The starting design was an antibody Fv that lay across a mostly helical face of its target, COX assembly mitochondrial protein, with loops from both chains in contact.

Target sequence: MESVCSTAEEPKLRHVEKDILIPKIMKDKAKELCSEQVKDFTKCCKDTGFLMVIKCQKENKLLKECLTGYYSDPAFYEECKAEYLKTREEHRAAQGVPHQEHSTSS

Starting design: VH: QVQLQESGPGLVKPSQTLSLTCTVSGYLSIDNKAWNWIRQHPGKGLEWIGYIVSEESIVYNPSLKSRVTISRDTSKNQFSLKLSSVTAADTAVYYCARLPPHGAYWGQGTLVTVSS VL: DVVMTQSPLSLPVTLGQPASISCRSSQSLLSRNGVNLLEWFQQRPGQSPRLLIYGASTRASGVPDRFSGSGSGTDFTLKISRVEAEDVGVYYCYQGFQLSRTFGQGTKLEIK

All structures and outcomes here were computed, and none was checked by experiment. Binder residues carry H: or L: for the heavy or light chain, and target residues have no prefix. Numbering is sequential along each chain, following no antibody scheme.

The heavy chain covered the target from A75 to K86 and reached C66 and Y70 with CDR-H3. The light chain sat against T68, S72 and P74, with L:R101 forming a salt bridge to D73. This design was the first running best.

Round 1 tried H:N32Y+H:S54Y. H:N32, in CDR-H1, rested against A82 and E83, while H:S54, in CDR-H2, grazed A82. In terms of predicted binding, the pair made the design inferior to the running best. Both tyrosines reached A82, and H:Y32 traded E83 for K86. The large rings may have fitted this helix less comfortably than the small polar side chains.

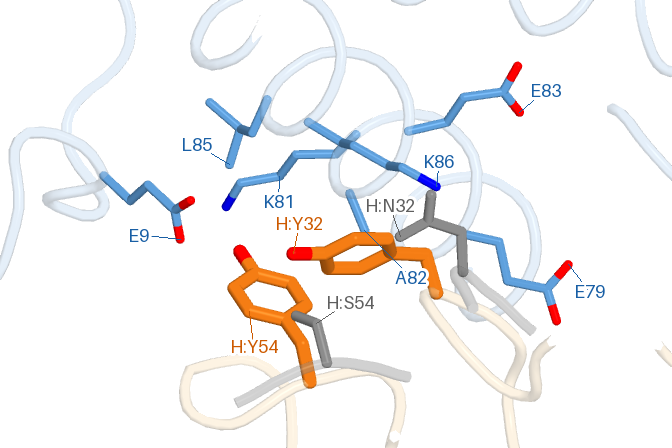
H:N32Y+H:S54Y is shown near A82, E83 and K86, with old side chains gray, new ones orange and target residues blue. Dashes in these pictures mark polar contacts in a single prediction; a bond that most other predictions lack is treated as absent in the text.

Round 2 made H:D31T+H:R98D. H:D31, in CDR-H1, formed a salt bridge with K86, as did H:R98, in CDR-H3, with E79. These mutations undermined the modelled interaction. The binder shifted, leaving H:T31 brushing L33 and H:D98 without a steady partner. CDR-H1 gained hydrogen bonds to K29 and Y70 but lost its backbone bond to E79. The charge pairs had probably helped hold the original pose.

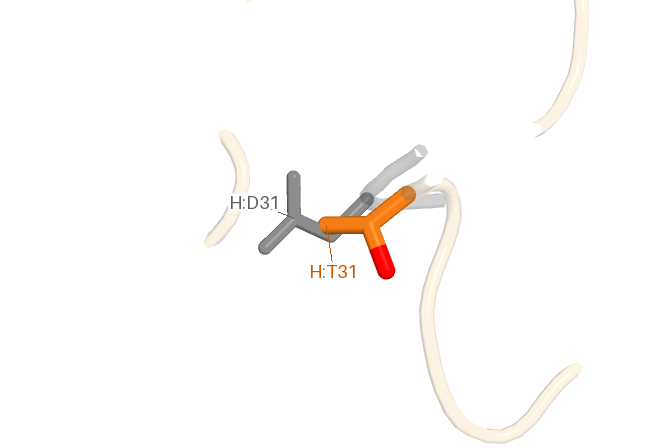
H:D31T is shown with the old binder laid onto the new pose and no target residue near enough to draw.

Round 3 tested H:Y51H+L:L99D. H:Y51, in CDR-H2, lay against A75, and L:L99, in CDR-L3, against P74. The variant was predicted to come out far behind the running best. It could not be placed reliably, so its contacts were unknown. More polar side chains, one of them charged, may have suited this nonpolar patch poorly.

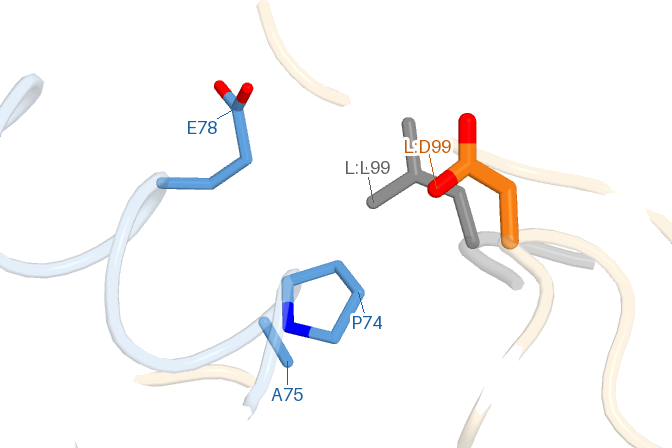
L:L99D is shown with P74, A75 and E78.

Round 4 introduced H:V53P+L:V35S. The CDR-H2 valine touched E78 and E79, and the CDR-L1 valine touched T68. As a binder, the result was computed to be far inferior to the running best, and no dependable pose emerged. Proline can distort a loop and serine offers less nonpolar surface, so either could have been responsible.

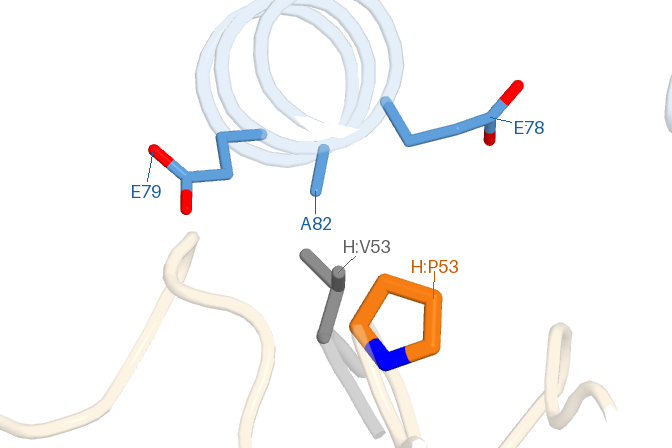
H:V53P is shown on the earlier design's pose, with E78, E79 and A82.

Round 5 made the single mutation H:H102T, where the CDR-H3 histidine nestled against C66 and Y70. The change weakened the predicted interaction. Threonine kept Y70 and reached F76 but left C66, suggesting that a short branched side chain could not fill the ring's place.

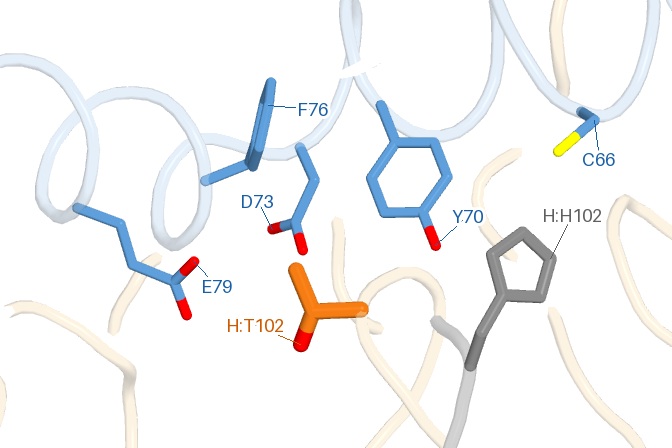
H:H102T is shown with C66, Y70 and F76.

Round 6 combined H:N32D+H:I58L. H:N32 contacted A82 and E83, whereas H:I58, in CDR-H2, had no lasting target contact. If tested, the pair would be expected to fall behind the running best. Aspartate kept the same neighbors but put a negative charge beside E83. Since H:L58 also made no steady contact, repulsion was the likelier cause.

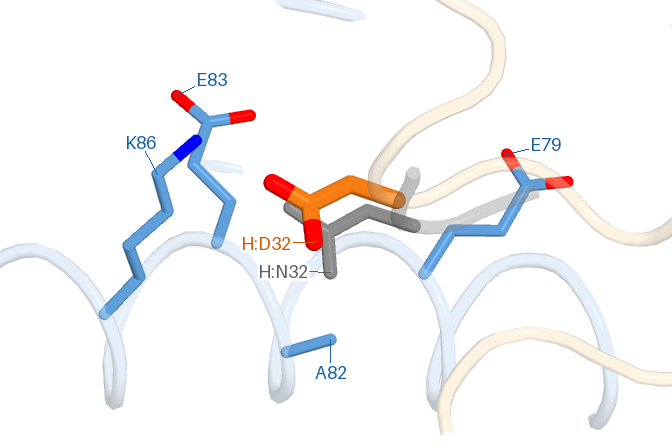
H:N32D is shown with A82, E83 and K86.

Round 7 tried H:R98T+L:F97H, replacing the arginine paired with E79 and a CDR-L3 phenylalanine that skimmed P74. Predicted binding was far inferior to that of the running best, with no trustworthy placement. Threonine could not supply the salt bridge, a plausible cause, although the light-chain mutation may have contributed.

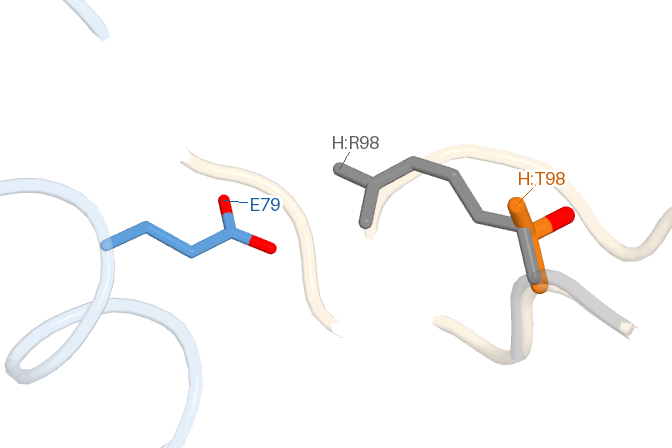
H:R98T is shown on the earlier design's pose, with E79.

Round 8 used H:R98G+L:L99T, changing the same partner of E79 and the leucine against P74. Together they severely undermined the modelled interaction, and the pose was uncertain. Every replacement of H:R98 had now accompanied a setback, which suggested that its charge mattered, though none had been made alone.

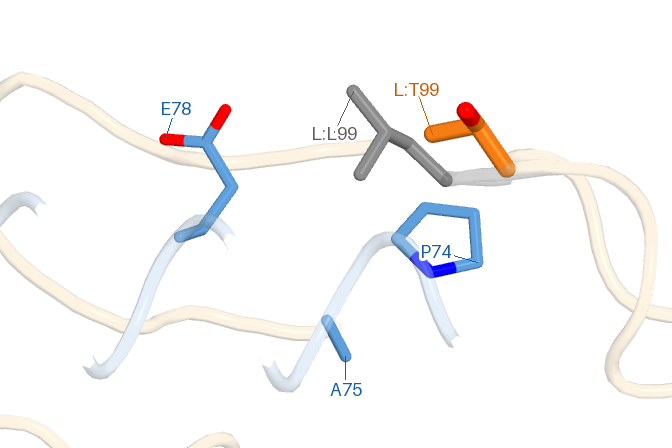
L:L99T is shown with P74, A75 and E78.

Round 9 tested H:H102P+L:T58N. The histidine lay on C66 and Y70, while L:T58, in CDR-L2, had no stable partner. The prediction put this variant behind the running best. Proline retained only Y70, and L:N58 just reached E65. As with threonine at H:102, losing C66 may have been the cost.

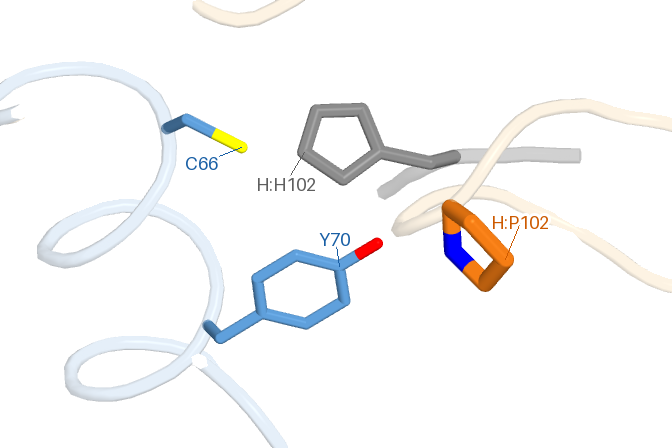
H:H102P is shown with C66 and Y70.

Round 10 made H:D31E+L:L37F. H:D31 paired with K86, and L:L37, in CDR-L1, leaned on S72. For binding the target, the design was predicted to be much poorer than the running best. No reliable pose was available to explain this. Charge and nonpolar character were preserved, so the longer acid or the bulky ring may have been a poor fit.

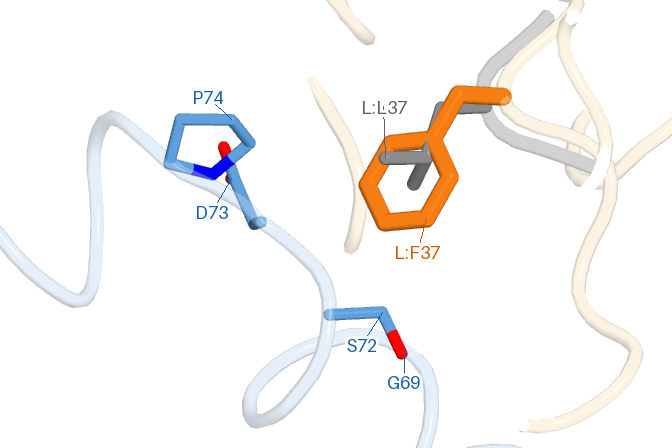
L:L37F is shown with G69, S72, D73 and P74.

Round 11 introduced L:N33A in CDR-L1, where asparagine touched T68 and hydrogen-bonded to S72. The mutation reinforced the predicted interaction, and the variant became the running best. Alanine stayed against T68 without the hydrogen bond, so its contacts did not explain the gain. Perhaps that bond had barely repaid the cost of stripping water from the amide.

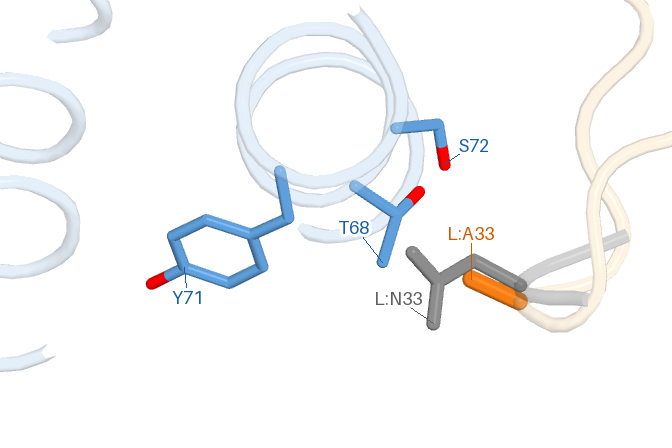
L:N33A is shown with T68, Y71 and S72.

Round 12 added H:H102N. In the running best, the histidine touched C66 and Y70 and also hydrogen-bonded to the C66 backbone. The variant was expected to trail the running best. Asparagine touched and hydrogen-bonded to Y70 but lost C66, and neighboring H:P101 came away from G69. A smaller polar group apparently could not replace the ring.

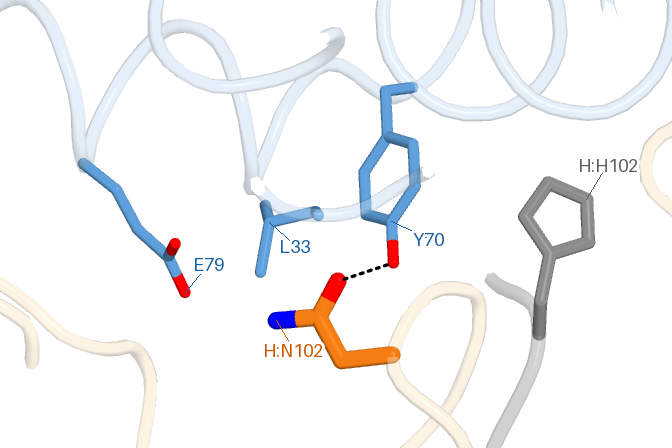
H:H102N is shown with L33, Y70 and E79, the old binder laid onto the new pose.

Round 13 tried H:A34L. This CDR-H1 alanine sat against E79 and hydrogen-bonded to it through its own backbone. In predicted binding, leucine left the design far inferior to the running best, without a settled pose. So close an approach probably left no room for a larger side chain.

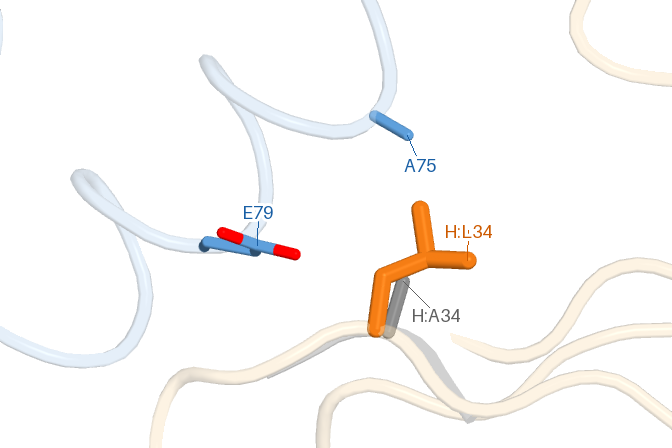
H:A34L is shown on the earlier design's pose, with A75 and E79.

Round 14 combined L:L37M+L:L99S, at the leucines touching S72 and P74 respectively. The modelled interaction was strengthened, and both mutations joined L:N33A in the running best. Methionine kept S72 and extended to D73, while serine only brushed P74 and H:A34 lost its packing against E79. The flexible methionine's reach may have outweighed those losses, but neither mutation was tested alone.

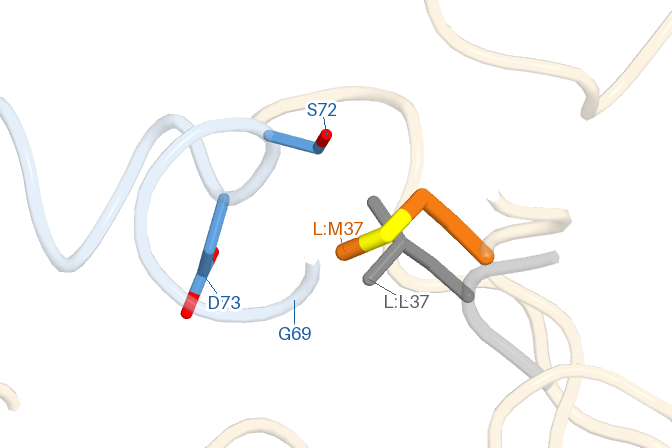
L:L37M is shown with G69, S72 and D73.

Round 15 tested L:S31H+L:F97L. L:S31, in CDR-L1, hydrogen-bonded to S72, and L:F97 lightly touched P74. The pair was predicted to come out about level with the running best and was not kept. Histidine preserved the bond and rested on S72, while leucine grazed S72 and P74. Keeping much the same contacts probably explained the tolerance.

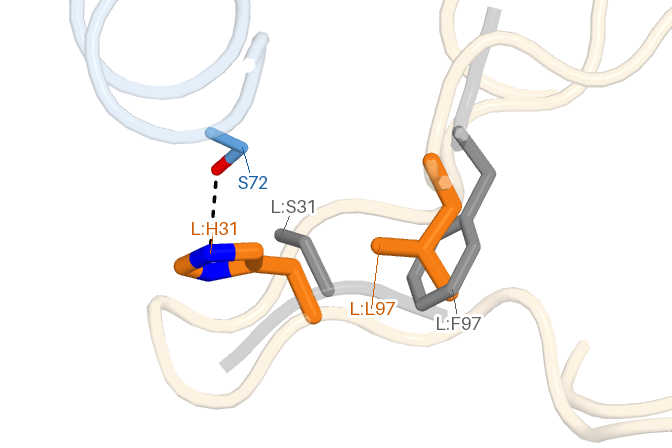
L:S31H+L:F97L is shown with S72.

Round 16 made H:H102N+L:M37K, replacing the histidine on C66 and Y70 and the methionine on S72 and D73. Computed binding was far inferior to that of the running best. Asparagine made only glancing contacts, including with Y70. Lysine kept methionine's neighbors and hydrogen-bonded to the G69 backbone, but L:S31 lost its bond to S72. H:H102N alone had cost less in an earlier design, so crowding a charge into this site may have added to the damage.

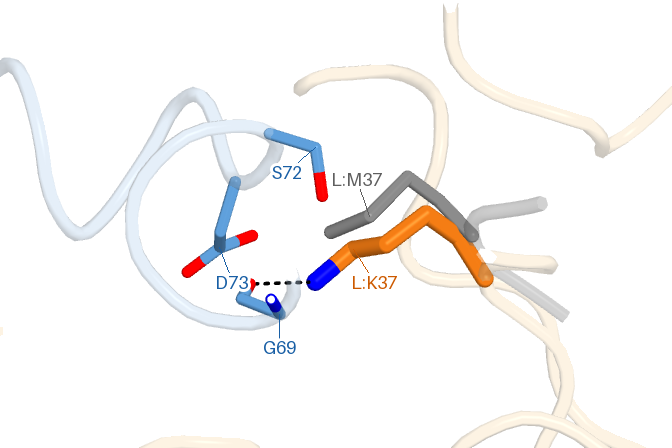
L:M37K is shown with G69, S72 and D73.

Round 17 tried H:P100L+L:A33N. H:P100, in CDR-H3, scarcely reached Y70, and L:A33, now reverting to asparagine, lay on T68. The pair reinforced the predicted interaction and was carried forward. Leucine settled against Y70, L:N33 regained its bond to S72, and H:H102 gained a hydrogen bond to the backbone of target residue L33. Since alanine had earlier beaten asparagine at L:33, the leucine was the likelier source of the gain, though it was not isolated.

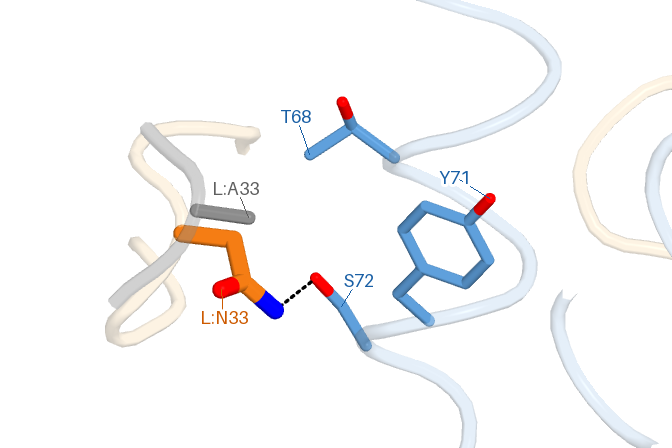
L:A33N is shown with T68, Y71 and S72.

That variant was the overall best, differing from the start by H:P100L+L:L37M+L:L99S. It was predicted to bind far better than the starting design, with a confidently modelled interface.

Final design: VH: QVQLQESGPGLVKPSQTLSLTCTVSGYLSIDNKAWNWIRQHPGKGLEWIGYIVSEESIVYNPSLKSRVTISRDTSKNQFSLKLSSVTAADTAVYYCARLLPHGAYWGQGTLVTVSS VL: DVVMTQSPLSLPVTLGQPASISCRSSQSLLSRNGVNMLEWFQQRPGQSPRLLIYGASTRASGVPDRFSGSGSGTDFTLKISRVEAEDVGVYYCYQGFQSSRTFGQGTKLEIK

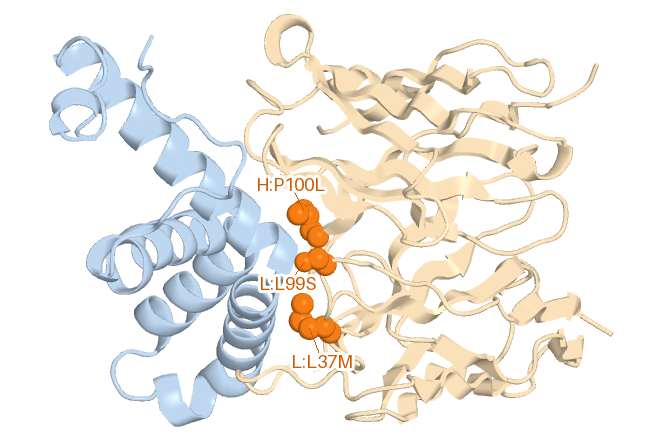
The final complex is shown with the target pale blue, the binder pale orange and side chains that differ from the start as orange spheres.

For this target, the predictions favored complementary charges: arginine at H:98 for E79, aspartate at H:31 for K86, and the never-varied L:R101 for D73. Around Y70 they favored histidine at H:102, which outperformed every replacement, and probably a nonpolar leucine at H:100. H:34 was best left small, while H:N32, H:Y51 and H:V53 lined the helix from A75 to E83. On the light chain, the best design placed valine at L:35 against T68, a flexible, uncharged methionine at L:37 over G69, S72 and D73, and a hydrogen-bonding residue at L:31 for S72. Neither leucine at L:99 nor the hydrogen bond from L:33 was essential.

The clearest things to avoid were bulk at H:34 and loss of the ring at H:102. Less directly, because those mutations came in pairs, the predictions also disfavored removing the salt bridges, placing an acid beside E83 or P74, putting proline at H:53, and using an aromatic or charged side chain at L:37.